The target is a calcineurin-like phosphoesterase domain protein from Fusobacterium.

Target sequence: MSSNFKIEYINENDYNKIFVVSDIHGYYNLFEKLLNKIDLKKDDLLIILGDSCDRGENSIELYLKYIELQEQGYPIKHIWGNHEEMLYESAFISSYYKDLWYKVGGDETVYNYVQYIKKNYRKR

Starting minibinder sequence: QNRPFIYEREKNTDAPPSDPEAHLPKIEGRVDPEPDPDDPDGLLYFLVFSVRSAKGEIVEKREQIRADQAARLLNQ

Modelled complex:
């Protein structure tokens, strides 16, 4: 009855420690505290099982932090969860999905994005 | 509802594995259908991500999704 849509193999011998996290939901300060707690090194792997956006006030900054860490050489695998799929379907498939998405915190992600763009557009 | 969680695993260096798949852990995404308790002909759909270690330890995240989300995932 179950159907797989994705399988990704990991070579554990490439890494010292493997950390798995999920459901940060735009709480950037929570993620910073998590990074300090686990003391992530460049020979570790961080797997993020999705749901990084919605509800929290800093979803955009959180995704940008993932990219920053990856560019610094930290191994990070970010998997799209239900909330990333709802963001995608609302933005790229149909605005019909926005009402469903807003009910689960997508309004906070949109507000954060708008404020982020205003701030960074004016600074150029 | 879901809470952030941390799973930590250190590299095992004690001995070479005897199982040829011992070094092939995986991240898996799947859709699990379950009978709808409120509709005898209906299904609920769950998105499940799991990380399996080489020792067979599993960390899972599970959440309900809509049927049309499930259909899109299975048709990609």
């Amino acid at each position: 009855m179950s159907s797989n849509f994705k399988i990704e193999y990991i070579n554990e011998n490439d890494y010292n420690k493997i950390f798995v996290v999920s459901d940060i939901h735009g709480y950037y300060n929570l993620f910073e505290k998590l990074l300090n707690k686990i003391d992530l090194k460049k020979d570790d792997l961080l797997i993020i099982l999705g749901d990084s956006c919605d509800r929290g006030e800093n979803s955009i900054e959180l995704y940008l932090k993932y990219i920053e860490l990856q560019e610094q050489g930290y191994p990070i695998k970010h998997i799209w969860g239900n909330h990333e799929e709802m963001l995608y379907e609302s933005a790229f498939i149909s605005s019909y999905y926005k009402d469903l998405w807003y009910k689960v915190g997508g309004d906070e992600t949109v507000y954060n994005y708008v404020q982020y763009i205003k701030k960074n557009y004016r600074k150029r | 509802q879901n809470r952030p969680f941390i799973y930590e695993r250190e590299k095992n260096t004690d001995a070479p594995p005897s199982d040829p798949e011992a070094h092939l852990p995986k991240i898996e995404g799947r859709v699990d259908p379950e009978p709808d308790p409120d509709d005898p002909d209906g299904l609920l759909y769950f998105l499940v991500f799991s990380v399996r270690s080489a020792k067979g330890e599993i960390v899972e995240k599970r959440e309900q999704i809509r049927a049309d989300q499930a259909a899109r995932l299975l048709n990609q």

All structures and binding effects described here are computed predictions, not measurements.

## Mutant 1: Phe49Leu

Binder Phe49, on strand 3, rests against target Phe5, Leu49, Ile79 and Trp80. What does Phe49Leu do to target engagement?

Engagement is predicted to strengthen, and this mutant becomes the baseline. Leucine keeps only target Leu49 and Ile79, while binder Val59 now meets target Val20. A smaller hydrophobic side chain may let the surrounding strands settle more comfortably.

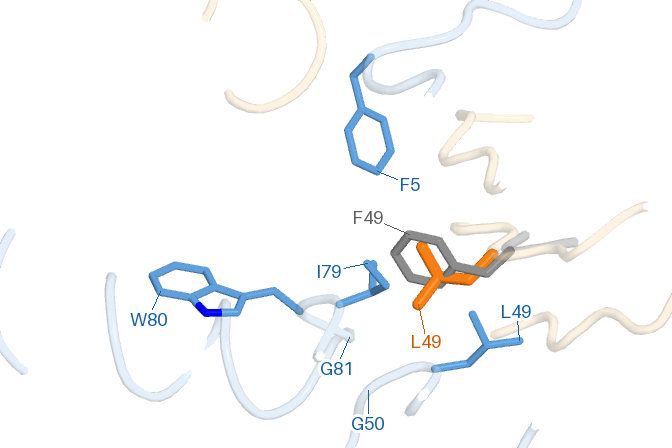
Phe49Leu, with the old side chain gray, the new one orange, and target residues including Phe5, Leu49, Ile79 and Trp80 blue. In every panel, a dashed line is a polar contact in that particular model; the text follows the consensus of the predictions, so the two can differ.

## Mutant 2: Leu49Ser

The binder's new Leu49 touches target Leu49 and Ile79. Is there any binding penalty from Leu49Ser?

Yes, a penalty is predicted, so leucine stays. Serine still reaches target Leu49 but loses Ile79. It is probably too small and polar for this hydrophobic patch.

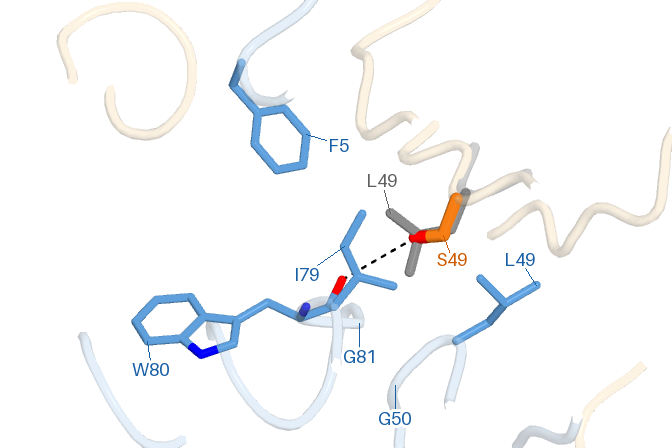
Leu49Ser beside target Phe5, Leu49, Ile79 and Trp80.

## Mutant 3: Glu63Gln

Binder Glu63, on strand 4, holds its negative charge near target Asp23 and Asp51. Should Glu63Gln be avoided?

Not necessarily; it is predicted to be neutral, and the baseline stands. Glutamine removes the like-charge pairing and hydrogen bonds to target Asp51, so the repulsion may cost little in the first place.

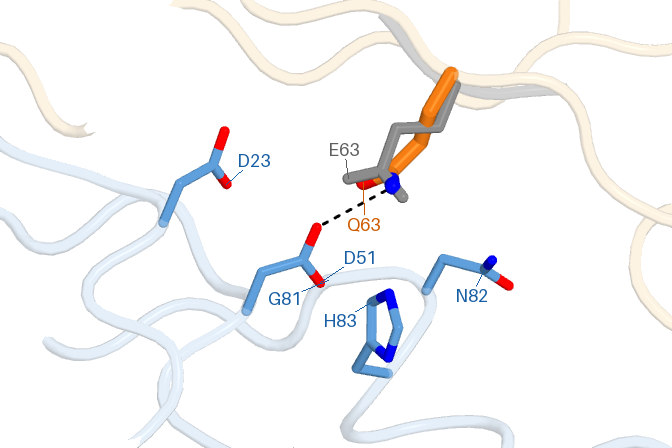
Glu63Gln near target Asp23, Asp51 and Asn82.

## Mutant 4: Lys61Ile

Binder Lys61, on strand 4, forms salt bridges with target Asp23 and Asp51 and lies against target Leu49. What consequence does Lys61Ile have for engagement?

Far weaker engagement is predicted, and lysine is kept. The mutant cannot be placed reliably on the target, leaving its contacts unknown. Isoleucine presumably strands the acidic residues without a positive partner.

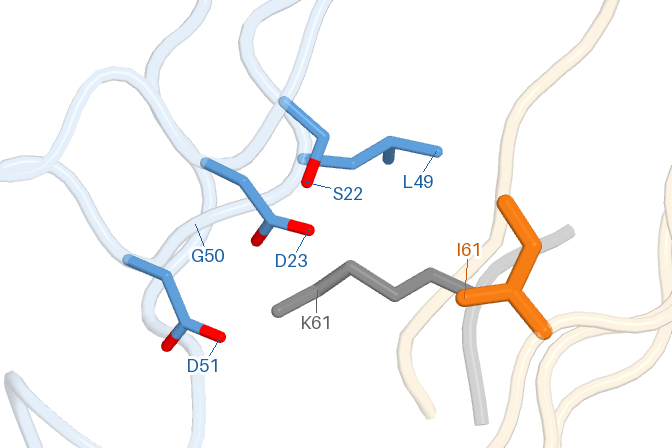
Lys61Ile laid onto the baseline's pose, with target Asp23, Leu49 and Asp51.

## Mutant 5: Lys11Met

Binder Lys11, in a loop, touches target Asn16 and shares a backbone hydrogen bond with it. Does Lys11Met carry a binding penalty?

None is predicted, and no bonus either, so the baseline is unchanged. Methionine loses that bond but lies along target Glu12, Asn13, Tyr15 and Asn16. The broader contact may make up the difference.

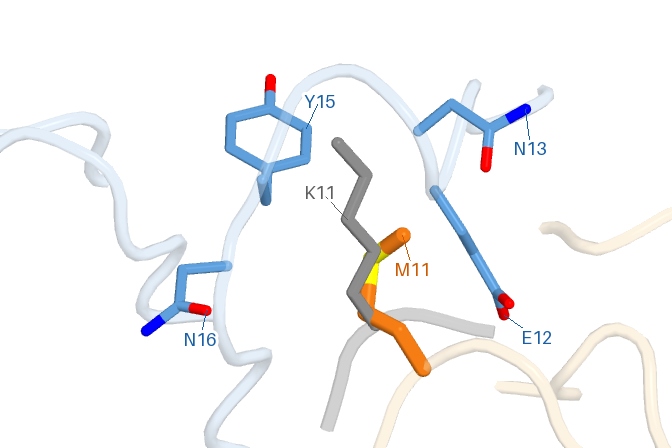
Lys11Met alongside target Glu12, Asn13, Tyr15 and Asn16.

## Mutant 6: Ile27Lys

Binder Ile27, on strand 2, pairs its backbone with target Glu8 and contacts that residue, Ile10, Ile47 and Ile79. Should Ile27Lys be avoided?

Yes, predicted binding drops sharply, and isoleucine stays. No trustworthy bound arrangement emerges. The likely cause is the cost of burying a charge among the target's isoleucines.

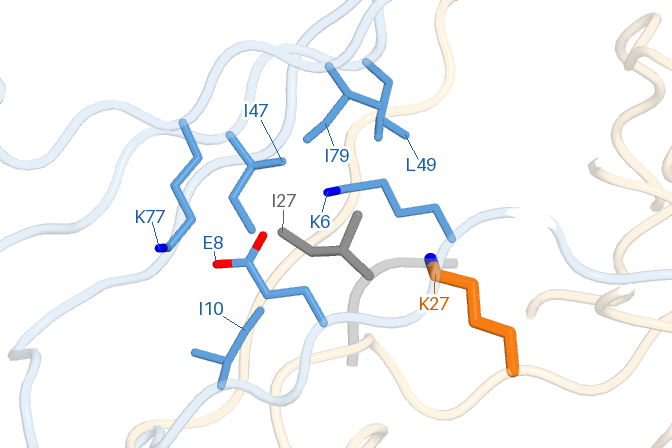
Lys in place of Ile27 (Ile27Lys), overlaid on the baseline's pose near target Glu8, Ile10, Ile47 and Ile79.

## Mutant 7: Glu63Ser

Binder Glu63 still sits near the like charges of target Asp23 and Asp51. How does Glu63Ser affect engagement?

Essentially no change is expected, and glutamate remains. Serine touches and hydrogen bonds to target Asn82, while binder Ile65 loses that residue and binder Gln69 switches its hydrogen bond from it to target Glu89. These exchanges may cancel out.

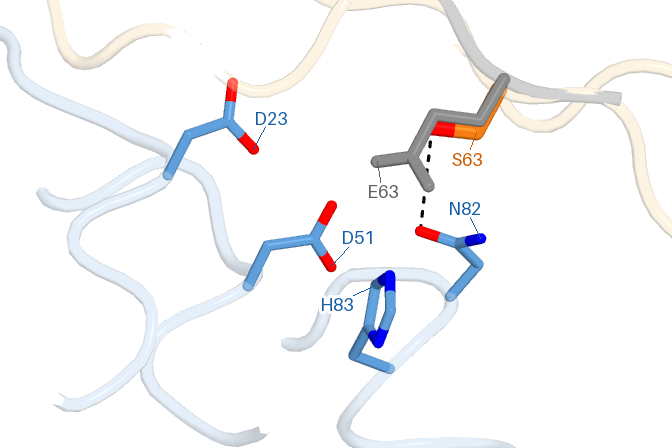
Glu63Ser with target Asp23, Asp51, Asn82 and His83.

## Mutant 8: Glu21Gly

Binder Glu21, in a loop, only grazes target Tyr9. Is there a binding cost to Glu21Gly?

Neither cost nor gain is computed, so the baseline holds. Glycine has no lasting contact with the target, and binder Pro25 no longer leans on target Ile10. The glutamate seems too peripheral to matter much.

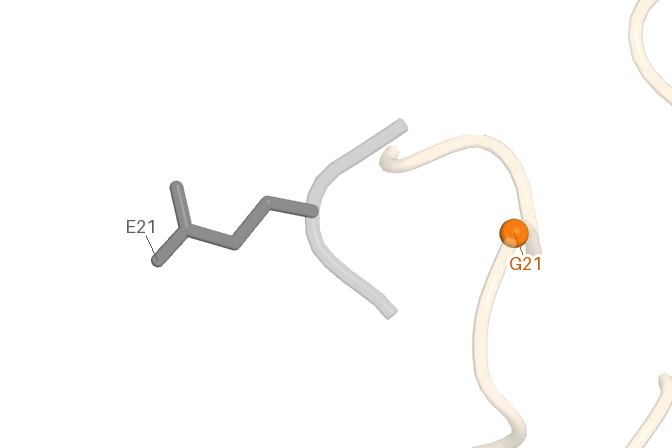
Glu21Gly, with the old binder laid onto the new pose and no target residue near enough to draw.

## Mutant 9: Gln69Asn

Binder Gln69, on helix 1, hydrogen bonds to target Asn82. Is Gln69Asn a mutation to avoid?

Yes, modelled binding falls steeply, and glutamine is retained. Asparagine loses the bond and merely brushes target Glu85 and Glu89. Because Gln69 changes partners harmlessly in the Glu63Ser mutant, the trouble may be that the shorter amide secures no partner at all. The contacts alone hardly explain so large a drop.

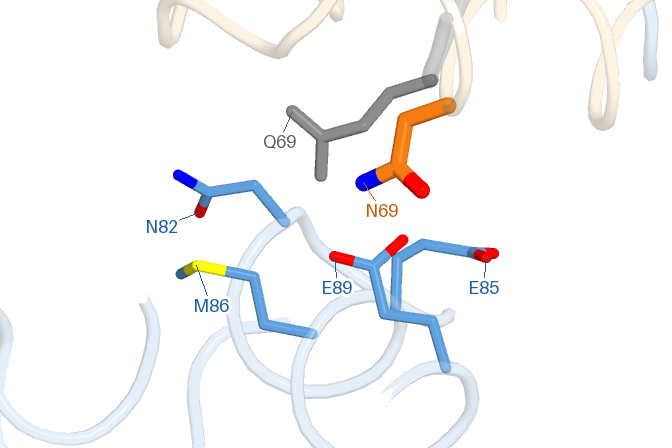
Gln69Asn near target Asn82, Glu85, Met86 and Glu89.

## Mutant 10: Arg9Leu

Binder Arg9, in the loop after strand 1, makes a salt bridge with target Glu12 and a backbone hydrogen bond with target Ile18. What follows for engagement from Arg9Leu?

Stronger engagement is predicted, and Arg9Leu joins Phe49Leu in the baseline. Leucine keeps the backbone bond and nestles against target Ile18 and Val20, while binder Phe5 gains a backbone bond to target Ser22. Covering hydrophobic surface apparently outweighs losing both the arginine's salt bridge and the one between binder Glu8 and target Lys17.

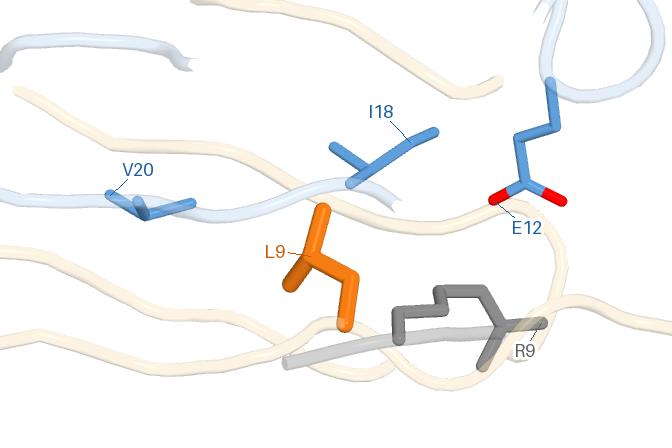
Arg9Leu beside target Glu12, Ile18 and Val20.

## Mutant 11: Pro33Thr

Binder Pro33, on strand 2, rests on target Met1. Does Pro33Thr bring any binding penalty?

None is predicted, nor any bonus, and proline stays. Threonine forms a backbone hydrogen bond with target Met1. A bond at the very end of the target chain may be too exposed to add much.

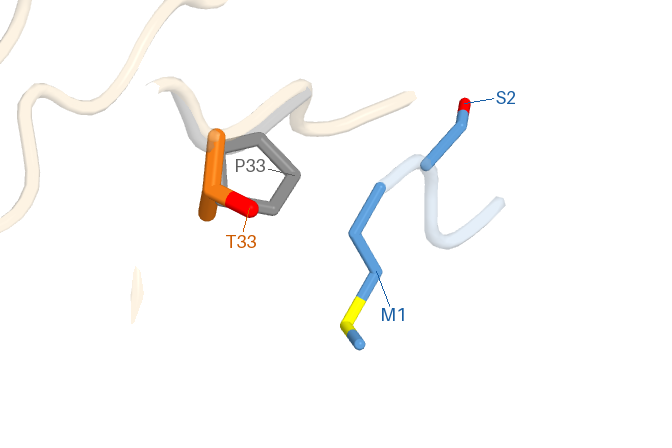
Pro33Thr next to target Met1 and Ser2.

## Mutant 12: Pro25Ile

Binder Pro25, on strand 2, touches target Ile10 and Glu12 and shares a backbone hydrogen bond with Ile10. Should Pro25Ile be avoided?

No, it boosts predicted binding and enters the baseline. Isoleucine keeps the backbone bond and contacts target Glu12 and Ile18, while binder His23 gains backbone and side-chain hydrogen bonds to Glu12. Replacing proline plausibly lets the strand pairing extend, and the larger side chain reaches further across hydrophobic surface.

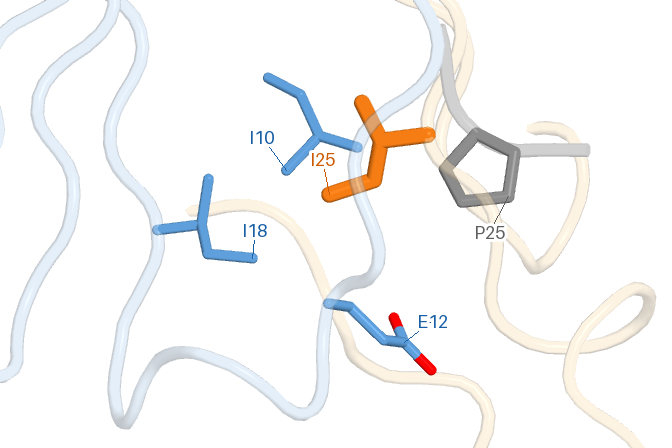
Pro25Ile with target Ile10, Glu12 and Ile18.

## Mutant 13: Ile25Leu

Binder Ile25 now lies against target Glu12 and Ile18, its backbone paired with target Ile10. What does Ile25Leu mean for engagement?

No real change is predicted, so isoleucine remains. Leucine adds side-chain contact with target Ile10 and Ile47, while binder His23 retains only its backbone bond to target Glu12. Either branched hydrophobic residue seems to support the extended pairing.

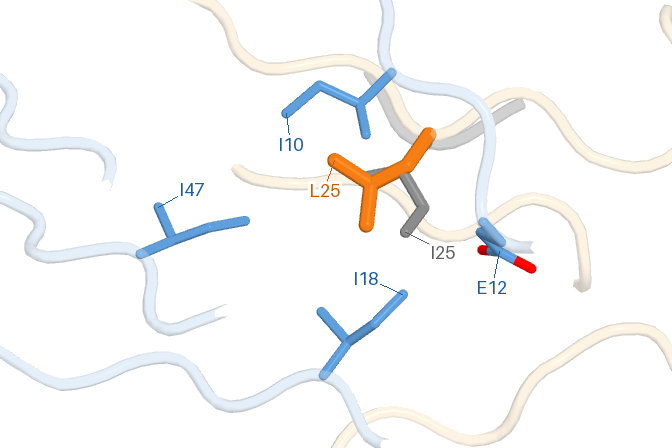
Ile25Leu among target Ile10, Glu12, Ile18 and Ile47.

## Mutant 14: Arg66Asn

Binder Arg66, in the loop before helix 1, forms a salt bridge with target Glu89 and leans on target Tyr97 and Leu100. Any binding penalty from Arg66Asn?

Yes, a penalty is computed, and arginine is kept. Asparagine only skims target Leu100. It probably lacks both the charge and the length this site calls for, though the mutant does not separate those effects.

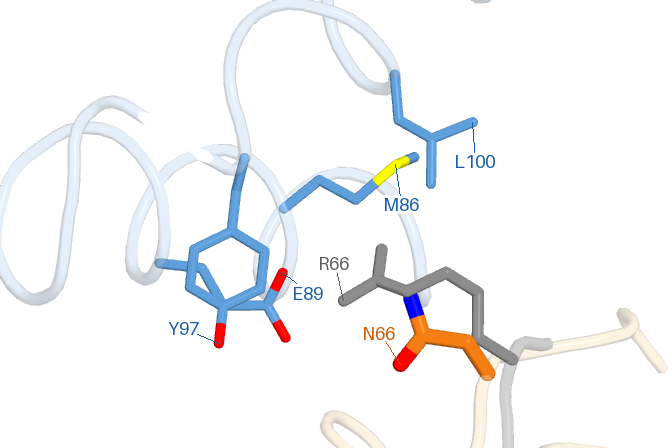
Arg66Asn near target Glu89, Tyr97 and Leu100.

## Mutant 15: Val51Ile

Binder Val51, on strand 3, sits against target Val20, Ile47 and Leu49. Is Val51Ile best avoided?

Not necessarily; its modelled effect is neutral, and valine stays. Isoleucine touches the same residues, but binder Phe5 and Val59 lose target Val20, and binder Ile27 loses target Ile47. The extra bulk may simply displace its neighbours.

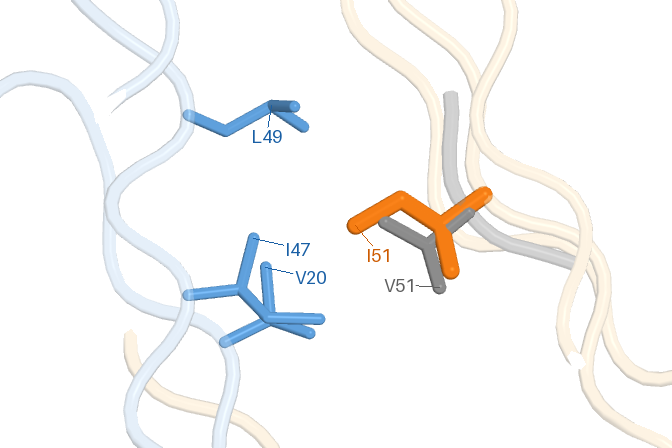
Val51Ile beside target Val20, Ile47 and Leu49.

## Mutant 16: Leu9Ile

Binder Leu9 covers target Ile18 and Val20 and bonds to the backbone of Ile18. How does engagement respond to Leu9Ile?

It is expected to stay about the same, and the baseline keeps leucine. Isoleucine reproduces these contacts, suggesting that hydrophobic character matters more here than where the side chain branches.

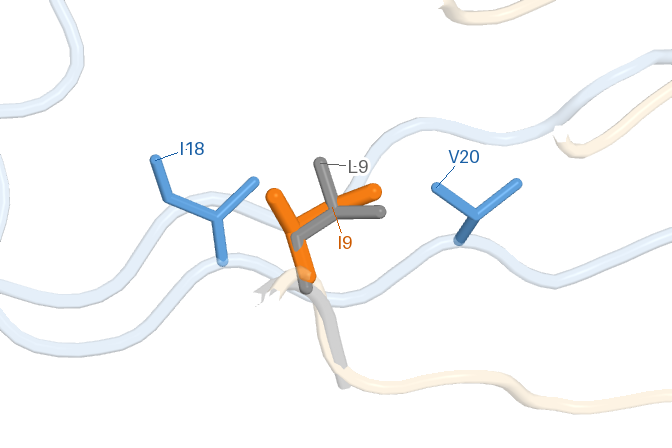
Leu9Ile with target Ile18 and Val20.

## Mutant 17: Glu28Lys

Binder Glu28, on strand 2, touches and hydrogen bonds to target Asn4. Does binding pay a price for Glu28Lys?

No price is predicted, and no reward, so glutamate remains. Lysine gives up the hydrogen bond but contacts target Asn4 and Ile7. Tolerance of a charge reversal suggests that charge matters little at this position.

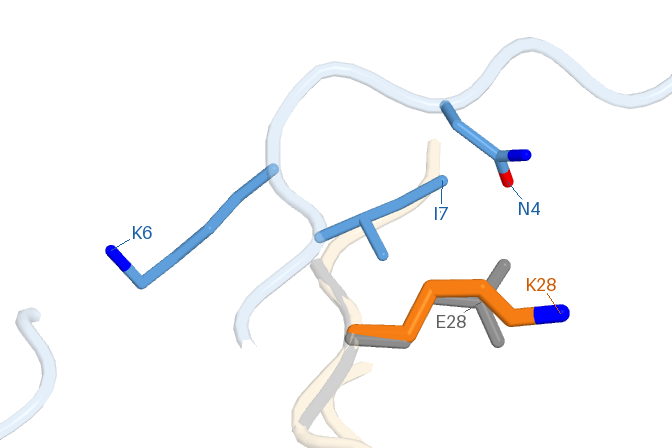
Glu28Lys near target Asn4, Lys6 and Ile7.

## Mutant 18: Ile6Trp

Binder Ile6, on strand 1, fits against target Val21, Leu34 and Ile38. Should Ile6Trp be avoided?

Not necessarily; it is neutral in the prediction, and the baseline stands. Tryptophan keeps these partners and adds target Phe19 and Lys37. The patch seems to have room for a large ring, though isoleucine may already cover what matters.

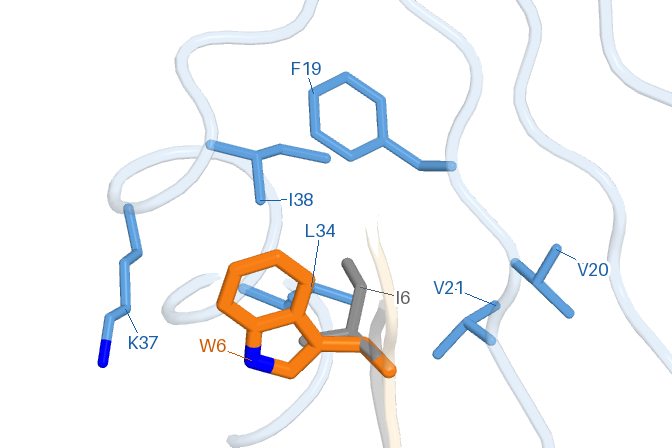
Ile6Trp among target Phe19, Val21, Leu34, Lys37 and Ile38.

## Mutant 19: Glu10Pro

Binder Glu10, in a loop, makes only glancing contact with target Glu12. What is the consequence of Glu10Pro for engagement?

Predicted engagement is about the same, and the mutation is not carried forward. Proline meets target Glu12 just as lightly. The loop apparently accepts a more rigid residue without profiting from it.

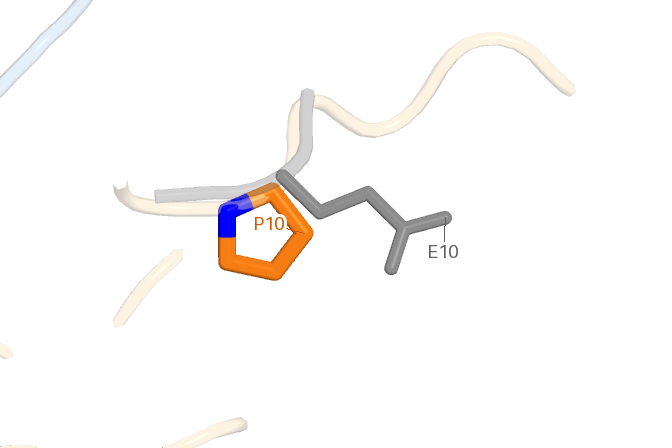
Glu10Pro, with no target residue close enough to draw.

## What the target wants

The best design combines Phe49Leu, Arg9Leu and Pro25Ile, and is predicted to bind far better than the starting minibinder.

Final sequence: QNRPFIYELEKNTDAPPSDPEAHLIKIEGRVDPEPDPDDPDGLLYFLVLSVRSAKGEIVEKREQIRADQAARLLNQ

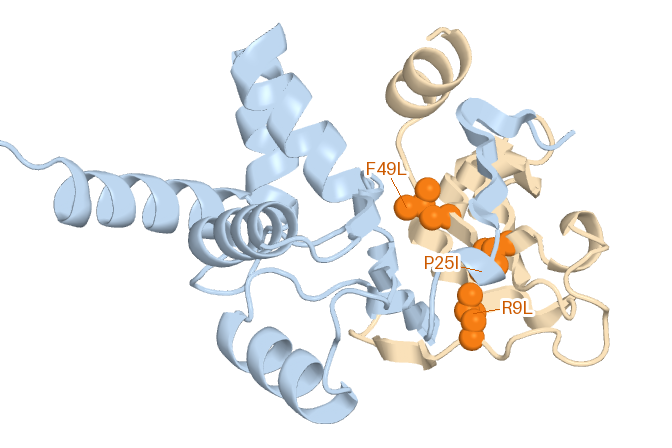
The whole final complex, with the target pale blue, the binder pale orange and the side chains changed by Arg9Leu, Pro25Ile and Phe49Leu as orange spheres.

The predictions favor a binder that pairs its backbone with the target's strands and covers the hydrophobic surface around target Ile10, Ile18, Val20, Ile47, Leu49 and Ile79 with aliphatic side chains. On the binder, that means leucine or isoleucine at 9 and 25, isoleucine at 27, valine or isoleucine at 51, and leucine at 49 in preference to phenylalanine or serine.

They also favor long polar side chains at particular binder sites: Lys61 facing target Asp23 and Asp51, Arg66 reaching target Glu89, and Gln69 within hydrogen-bonding range of target Asn82. The mutations tried at binder positions 6, 10, 11, 21, 28, 33 and 63 leave predicted binding about the same, even when they add contacts or remove a like charge. The changes the predictions most discourage are placing lysine at 27, making 61 hydrophobic and shortening the amide at 69, followed by asparagine at 66 and serine at 49.